Side-chain changes in a minibinder for an HxlR family regulator

The target is an HxlR family transcriptional regulator from Actinomycetes, possibly a single domain of it: MLPEHLDPDALLWDLHRRIVPENLPAAPTLVEFRFPEHGPRPYYLLARRPDVTVCDEDGGHPVALRIEADLDALTRYWLGEVGWSHLLRADLITLTGPSTLRRAFPTWFSGYLLAAKSA

The starting design is a 76-residue minibinder: SSELYLKLLLRLFFDFFYLERNGPEDREEIEKELKEILSKMNREQRRSAFSELQKAKFKDSDDVEEFLRKLRRMIR

The predicted pose of the binder on its target:
Amino acid sequence: MLPEHLDPDALLWDLHRRIVPENLPAAPTLVEFRFPEHGPRPYYLLARRPDVTVCDEDGGHPVALRIEADLDALTRYWLGEVGWSHLLRADLITLTGPSTLRRAFPTWFSGYLLAAKSA
Amino acid sequence: SSELYLKLLLRLFFDFFYLERNGPEDREEIEKELKEILSKMNREQRRSAFSELQKAKFKDSDDVEEFLRKLRRMIR
């Protein structure tokens, strides 16, 4: 009963391909995603300039930023249908970690989608 | 939801076709064709198409056209 995890895989795959390299952290920075409505399984992105890698496991890195999100809402945000501030205010996304990382995270990804909604 | 998944796949496939500027010049026709193909697929077929996309390389527009033909064969 795990076919629903395919939706997070596609979303994370698209995120890792649509990055703003100069905004990525220089040191390896592991981000853990959880989507409660799709089970307890975590998903990982490893950010290190100039790339983001989708990982199956933590790879021995400590988690620097934990993100709990409503998968449909995060996907709508990524597609440009809702804004980042909406996700935060409606508690559709929760970020746990250093404030600098929490503020930087949305800037790591393509400005095309962020400019259409976050402006 | 399956509608959101379709929208995500359309965006993802289109970006792959044009990331290196190797796709056919008529982008609107390619997007329309891709939407038609993916809309006819069930969930398992869309998952297979995504897997094939992750393996593919697009050196020129002929590669995009060949990939679209591959997708059409998946729905028959």
């Amino acid at each position: 009963m795990l076919p629903e995890h395919l939706d997070p895989d596609a979303l994370l795959w698209d995120l890792h391909r649509r990055i703003v390299p100069e905004n990525l952290p220089a040191a390896p920075t592991l981000v853990e995603f959880r989507f409660p409505e799709h089970g307890p399984r975590p998903y990982y992105l490893l950010a290190r300039r100039p790339d983001v890698t989708v990982c199956d496991e933590d790879g021995g890195h400590p988690v620097a930023l934990r993100i709990e999100a409503d998968l449909d809402a995060l996907t709508r945000y990524w597609l440009g249908e809702v804004g980042w501030s909406h996700l935060l205010r409606a508690d559709l996304i929760t970020l746990t970690g250093p404030s600098t990382l929490r503020r930087a995270f949305p800037t790591w990804f393509s400005g095309y989608l962020l400019a259409a909604k976050s402006a | 939801s399956s509608e959101l998944y379709l929208k995500l796949l359309l965006r993802l496939f289109f970006d792959f076709f044009y990331l290196e500027r190797n796709g056919p010049e008529d982008r609107e026709e390619i997007e329309k064709e891709l939407k038609e193909i993916l809309s006819k697929m069930n969930r398992e077929q869309r998952r297979s198409a995504f897997s094939e996309l992750q393996k593919a390389k697009f050196k020129d527009s002929d590669d995009v056209e060949e990939f679209l033909r591959k997708l059409r064969r998946m729905i028959r």

The binder's first helix lies across target A10, L11, W13 and D14, reaching target R17 and R18 at one end and target D72, R76, L79 and E81 at the other. Its third helix meets the target's N-terminal stretch, along with target A10 and W13. The structures and binding outcomes here all come from computation, with nothing measured.

Each candidate is compared with the parent, the best design so far. Residues belong to the binder unless marked as the target's.

1. Should we expect R11→V/D15→T to leave binding intact, or change it? Result: change it, for the worse in prediction. The parent's R11 and D15 each sit near a like charge, but D15 also forms a salt bridge with target R18. Removing both charges may sacrifice more than it relieves, though there is no reliable pose to check.

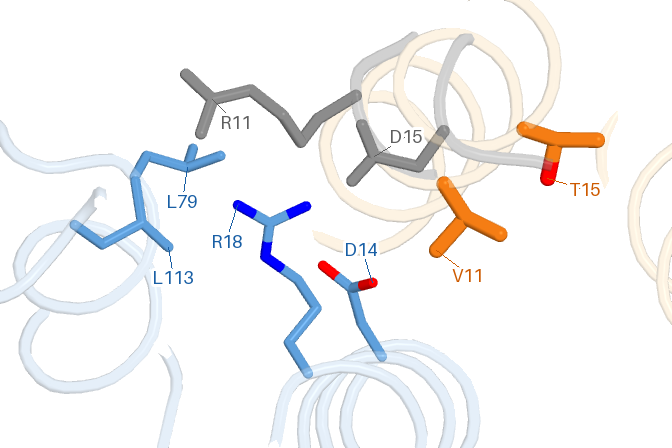
R11→V/D15→T overlaid on the parent's pose near target D14, R18, L79 and L113, with old side chains gray, new ones orange and target residues blue. These views use one predicted model apiece and draw its polar contacts as dashes; the text counts only contacts that most of the models share.

2. Could R43→F/E65→K weaken the predicted interaction? Result: unlikely; it should strengthen it greatly. Position 43 trades a salt bridge with target E4 for aromatic packing against target H5, L6 and D7, while R47 gains a salt bridge with target D7. Position 65 has no lasting target contact either way, so F43 is the likelier cause, though it is not tested alone. Both replacements carry forward.

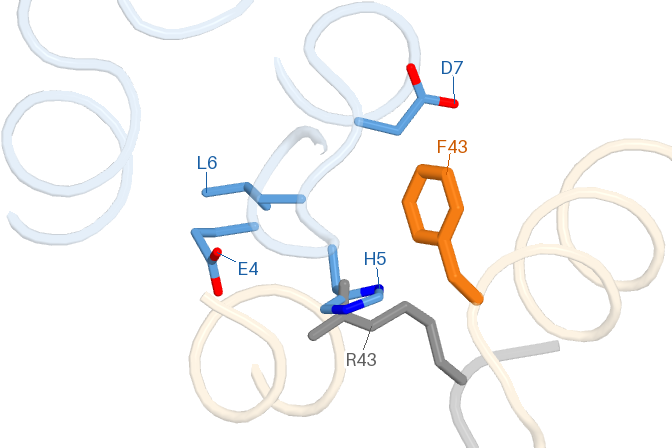
R43→F beside target E4, H5, L6 and D7.

3. Where does S1→H/F50→V stand relative to the parent in predicted binding? Result: far behind. F50 rests against target D9, A10 and W13, which the smaller valine apparently cannot reach. Position 1 also loses its backbone hydrogen bond to target D72, so either replacement could be responsible.

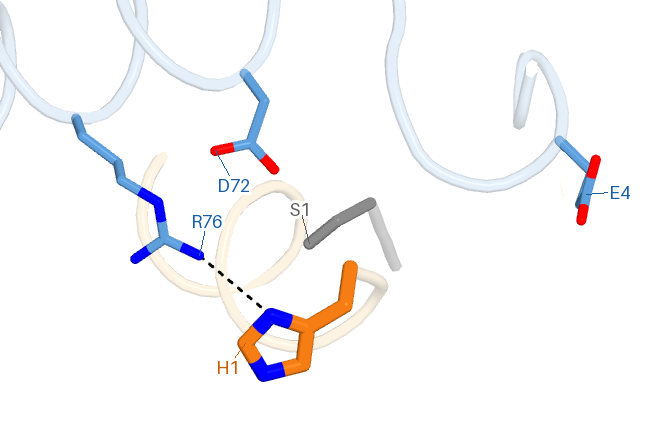
S1→H near target E4, D72 and R76.

4. Should we expect L12→Y to preserve binding, or alter it? Result: alter it, with a large predicted loss. L12 fits against target W13 and D14, and the tyrosine candidate cannot be placed with confidence. The larger ring may not suit that space.

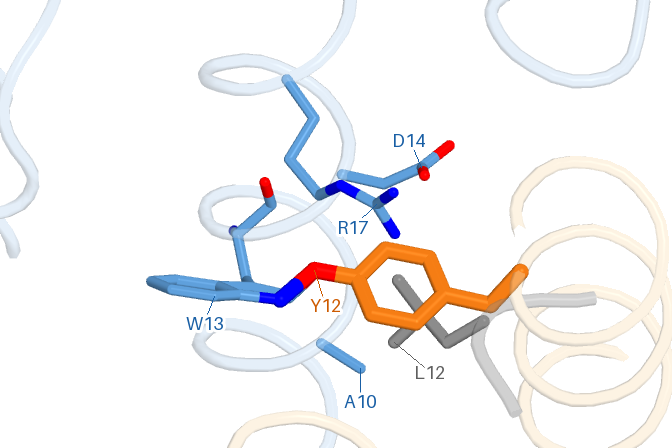
L12→Y among target A10, W13, D14 and R17.

5. Could D15→N/Q54→N weaken the modelled interaction? Result: yes, it likely does. Neutral N15 cannot keep the salt bridge with target R18. N54 stays against target W13 and adds a hydrogen bond to it, but R11 loses one to the backbone of target W78. The losses seem to outweigh the gain.

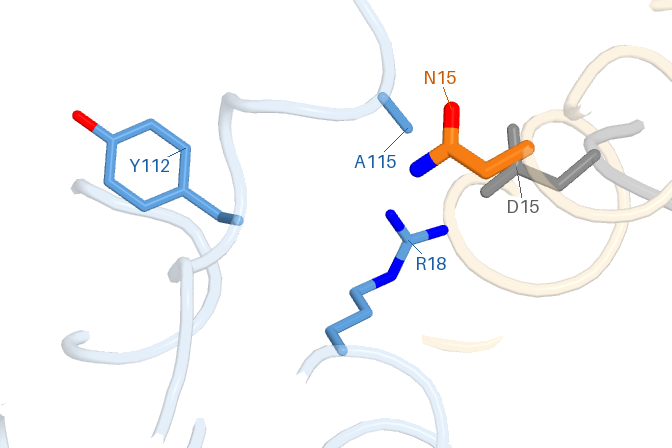
D15→N near target R18, Y112 and A115.

6. How does K7→M/D15→A compare with the parent in predicted binding? Result: far behind. The replacements remove the charges that pair K7 with target E81 and D15 with target R18. That is a plausible cause, but no dependable pose emerges to confirm it.

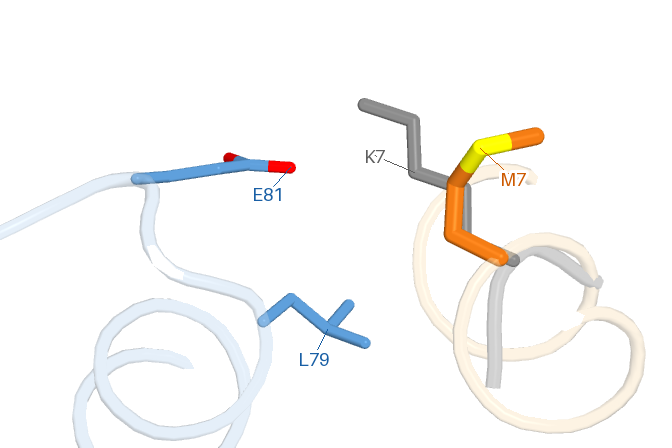
K7→M beside target L79 and E81.

7. Should L4→F leave predicted binding intact, or change it? Result: change it, much for the worse. L4 nestles among target L6, D72 and R76. The candidate's placement is uncertain, perhaps because a rigid ring is too bulky there.

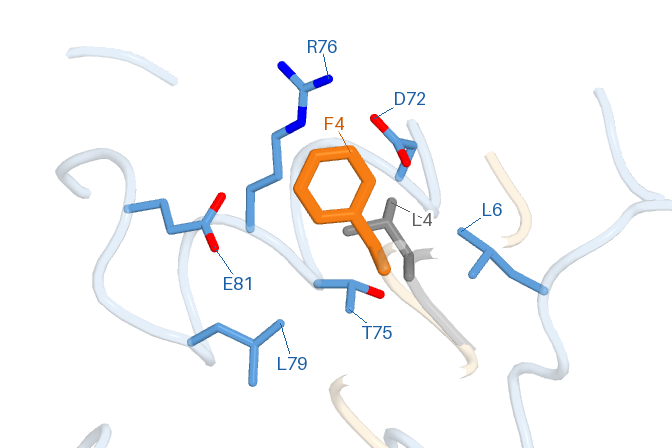
L4→F among target L6, D72, T75, R76, L79 and E81.

8. Could F16→Y weaken the predicted interaction? Result: unlikely; it should strengthen it. F16 lies against target W13 and R17. Tyrosine keeps the packing with target R17 and hydrogen-bonds to both residues, suggesting that its hydroxyl suits their nitrogen-bearing side chains. D15 also gains a salt bridge with target R17. Y16 carries forward.

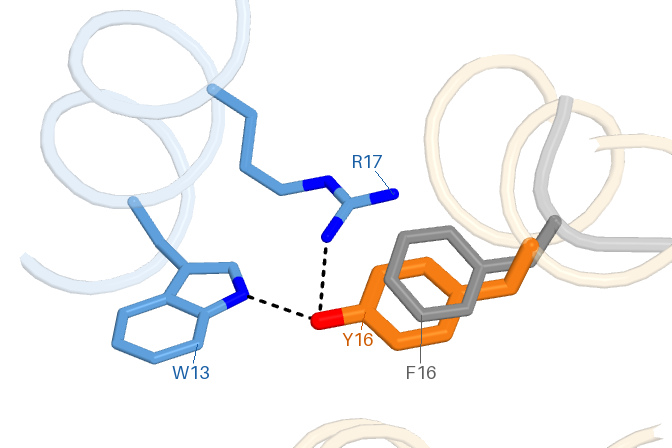
F16→Y beside target W13 and R17.

9. Where does K7→G/R47→H stand in predicted binding? Result: far behind the parent. Glycine gives up the salt bridge with target E81 and most contact with target L79, and may also loosen the helix. At position 47, the salt bridge with target D7 becomes a hydrogen bond.

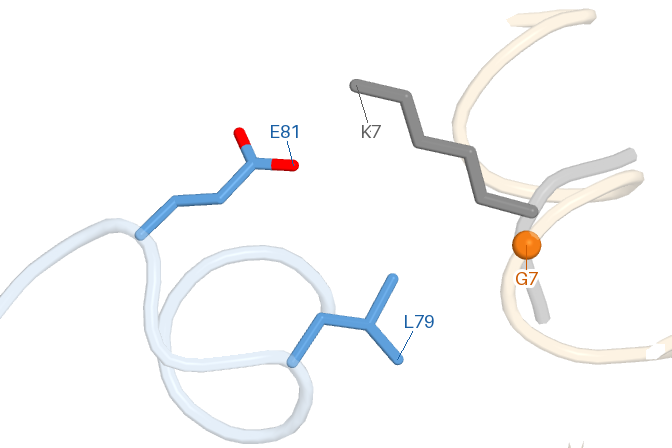
K7→G near target L79 and E81.

10. Should we expect F67→L to preserve binding, or change it? Result: change it, with a steep predicted decline. F67, in the fourth helix, makes no consistent target contact, so the interface does not explain this. The candidate has no trustworthy pose; perhaps the ring supports the binder's own fold.

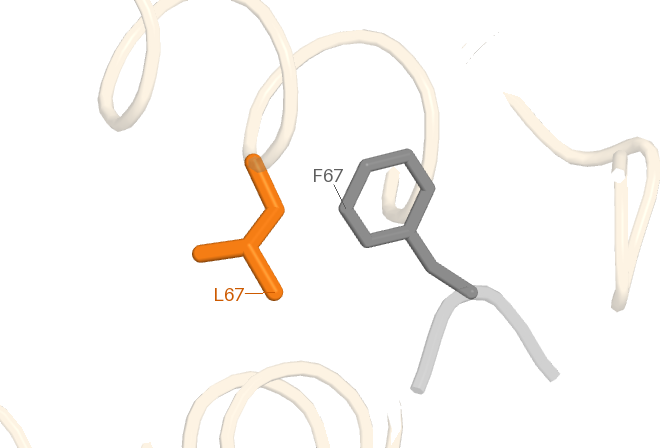
F67→L overlaid on the parent's pose, with no target residue close enough to draw.

11. Could K7→A/L9→F weaken the modelled interaction? Result: yes, likely by a lot. Alanine lacks the reach and charge that K7 offers target L79 and E81, while phenylalanine adds bulk where L9 only grazes target A10. Without a reliable pose, either explanation remains tentative.

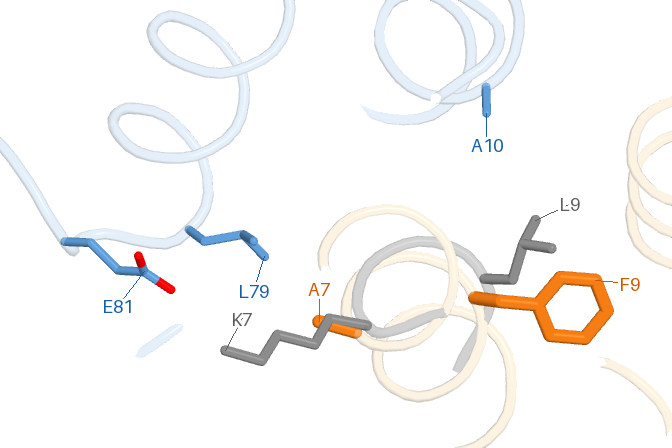
K7→A/L9→F near target A10, L79 and E81.

12. Where does L19→R/F50→Y fall in predicted binding? Result: far behind the parent. L19, in a loop, only brushes target R17, and arginine puts a potentially repulsive charge there. Y50 keeps packing against target A10 and W13 and hydrogen-bonds to the backbone of target D9, but F43 loses contact with target L6.

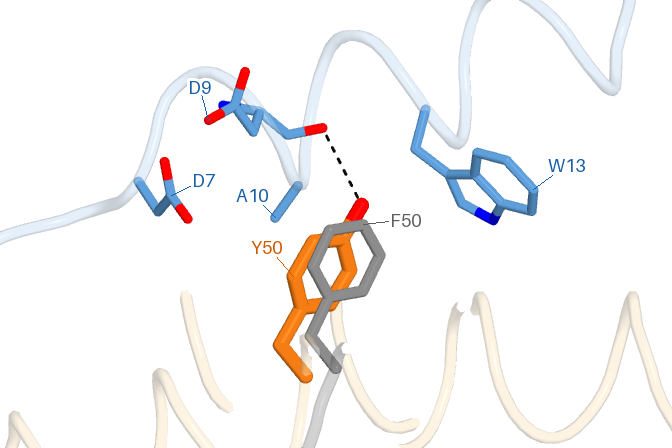
F50→Y near target D7, D9, A10 and W13.

13. Should L19→T/Q54→K leave predicted binding intact, or change it? Result: change it, for the better. T19 skims target R17 as leucine does, and K54 lies against target W13 as glutamine does. S2 gains contact with target H5. Lysine's charge may favor the tryptophan ring, but the contacts offer little explanation. Both replacements carry forward.

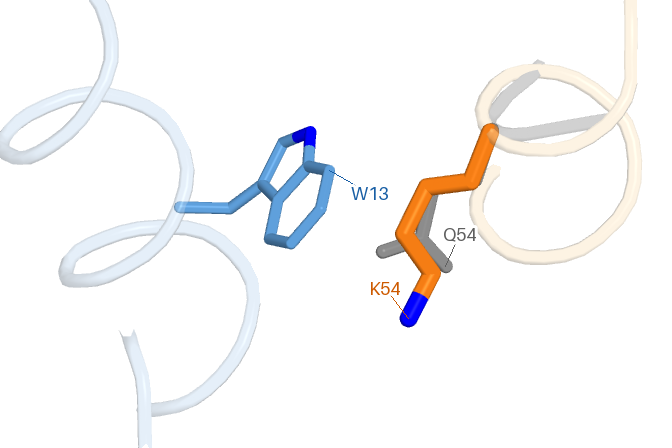
Q54→K beside target W13.

14. Could D15→Y weaken the predicted interaction? Result: yes, likely severely. Tyrosine packs against target R17 and R18 and hydrogen-bonds to the former's backbone. However, target R17 loses both its salt bridge with D15 and its hydrogen bond with Y16, and the added packing apparently cannot compensate.

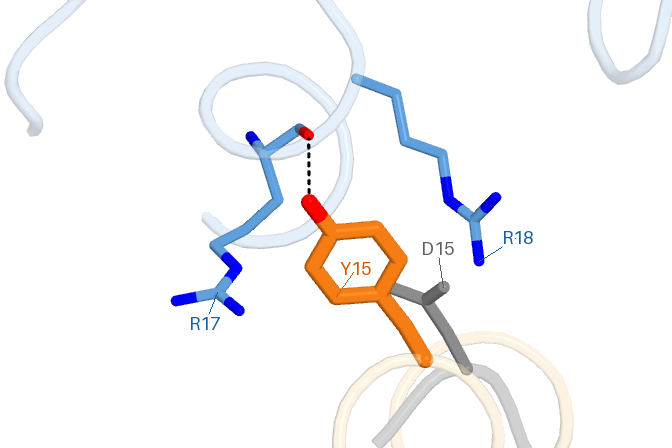
D15→Y beside target R17 and R18.

15. How does Y16→M/F43→G compare in predicted binding? Result: far behind the parent. Methionine still touches target R17 but lacks tyrosine's hydrogen bonds, while glycine abandons the packing against target H5, L6 and D7. Both losses may contribute.

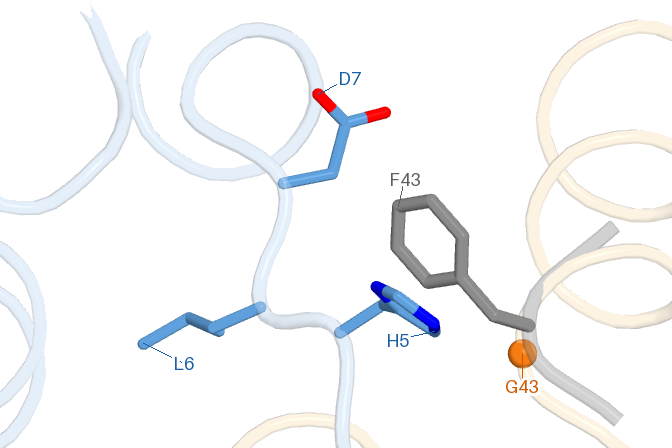
F43→G near target H5, L6 and D7.

16. Should we expect K7→N/F43→L to preserve binding, or alter it? Result: alter it, much for the worse in prediction. Short, neutral N7 loses the salt bridge with target E81 and scarcely reaches target L79. L43 retains target H5 but not target L6 or D7, suggesting that leucine covers this loop less well than a ring.

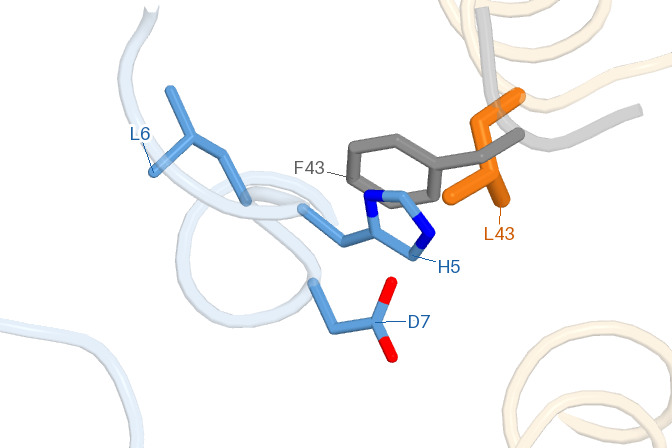
F43→L near target H5, L6 and D7.

17. Could L12→F weaken the modelled interaction? Result: yes, likely by a wide margin. Phenylalanine still meets target W13 and D14, but Y16 loses its hydrogen bond to target R17, and D15 switches from target R17 to target R18. As with tyrosine, bulk may be the problem, here unsettling the neighbors.

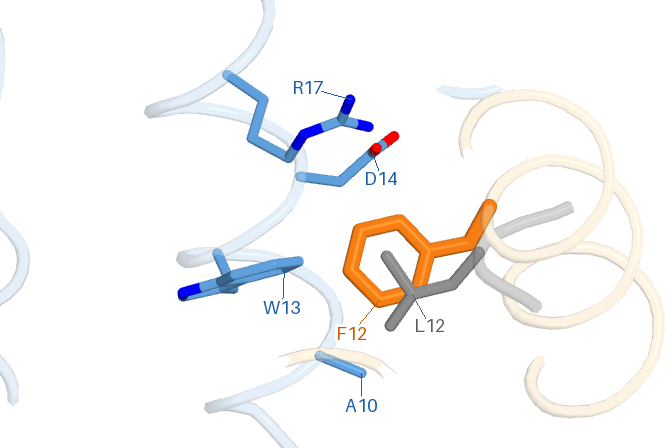
L12→F among target A10, W13, D14 and R17.

18. Where does K7→H/R11→L stand in predicted binding? Result: far behind the parent. H7 keeps contact with target L79 but loses the salt bridge with target E81. Leucine at 11 makes only glancing contacts, forfeiting arginine's salt bridge with target D14 and hydrogen bond to the backbone of target W78. Those may matter more than any repulsion from target R18.

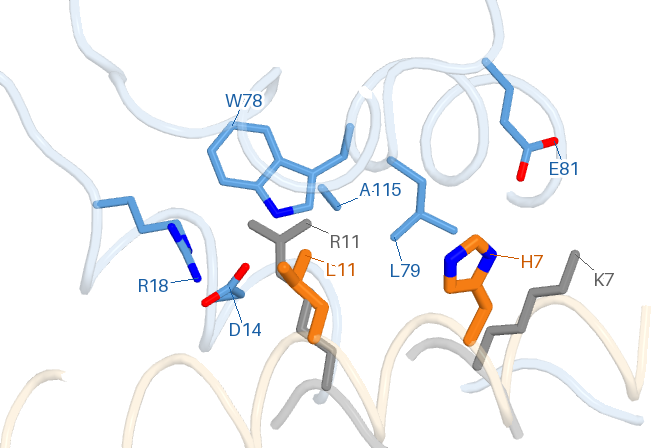
K7→H/R11→L near target D14, R18, W78, L79, E81 and A115.

19. Should R47→Y/K54→W leave predicted binding intact, or change it? Result: change it, greatly for the worse. Tyrosine removes the charge that pairs with target D7, and tryptophan may crowd target W13 where lysine fits. No convincing pose is available to test either idea.

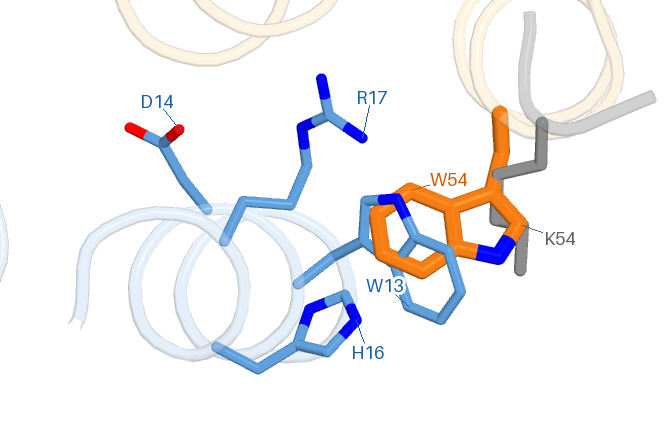
K54→W overlaid on the parent's pose near target W13, D14, H16 and R17.

The best design is candidate 13, which carries F16→Y/L19→T/R43→F/Q54→K/E65→K. It has a confidently modelled interface and is predicted to bind far better than the start.

Its sequence is: SSELYLKLLLRLFFDYFYTERNGPEDREEIEKELKEILSKMNFEQRRSAFSELKKAKFKDSDDVKEFLRKLRRMIR

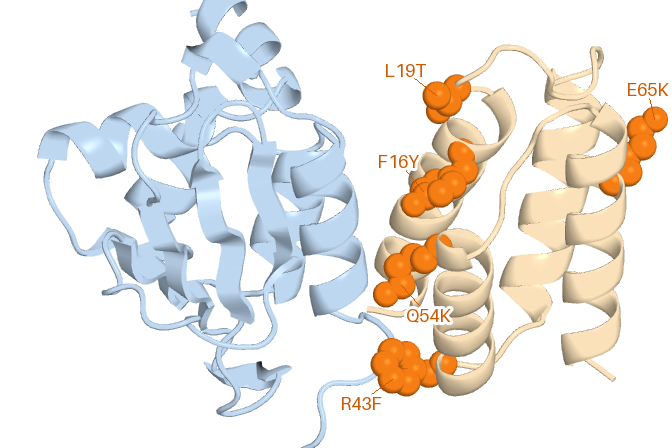
The final complex, with the target pale blue, the binder pale orange and side chains that differ from the start as orange spheres.

Against this target, the predictions favor well-sized hydrophobic side chains bordered by complementary charges. On the first helix, that means leucine at 4 and 12, flanking the untested L8, and tyrosine at 16 to hydrogen-bond with target W13 and R17. K7, R11 and D15 pair with target E81, D14 and R17, respectively. On the third helix, they favor phenylalanine at 43 over the target's H5–D7 loop, arginine at 47 for target D7, and F50 and K54 against target W13. The evidence for positions 7 and 11 and the whole third helix comes from paired replacements, so their individual preferences are less certain.

The predictions argue against aromatic rings at 4, 12 or 15, removing the salt-bridging charges, shrinking 43 or 50, and possibly a positive charge at 19. They also favor keeping F67, even though it lies outside the interface.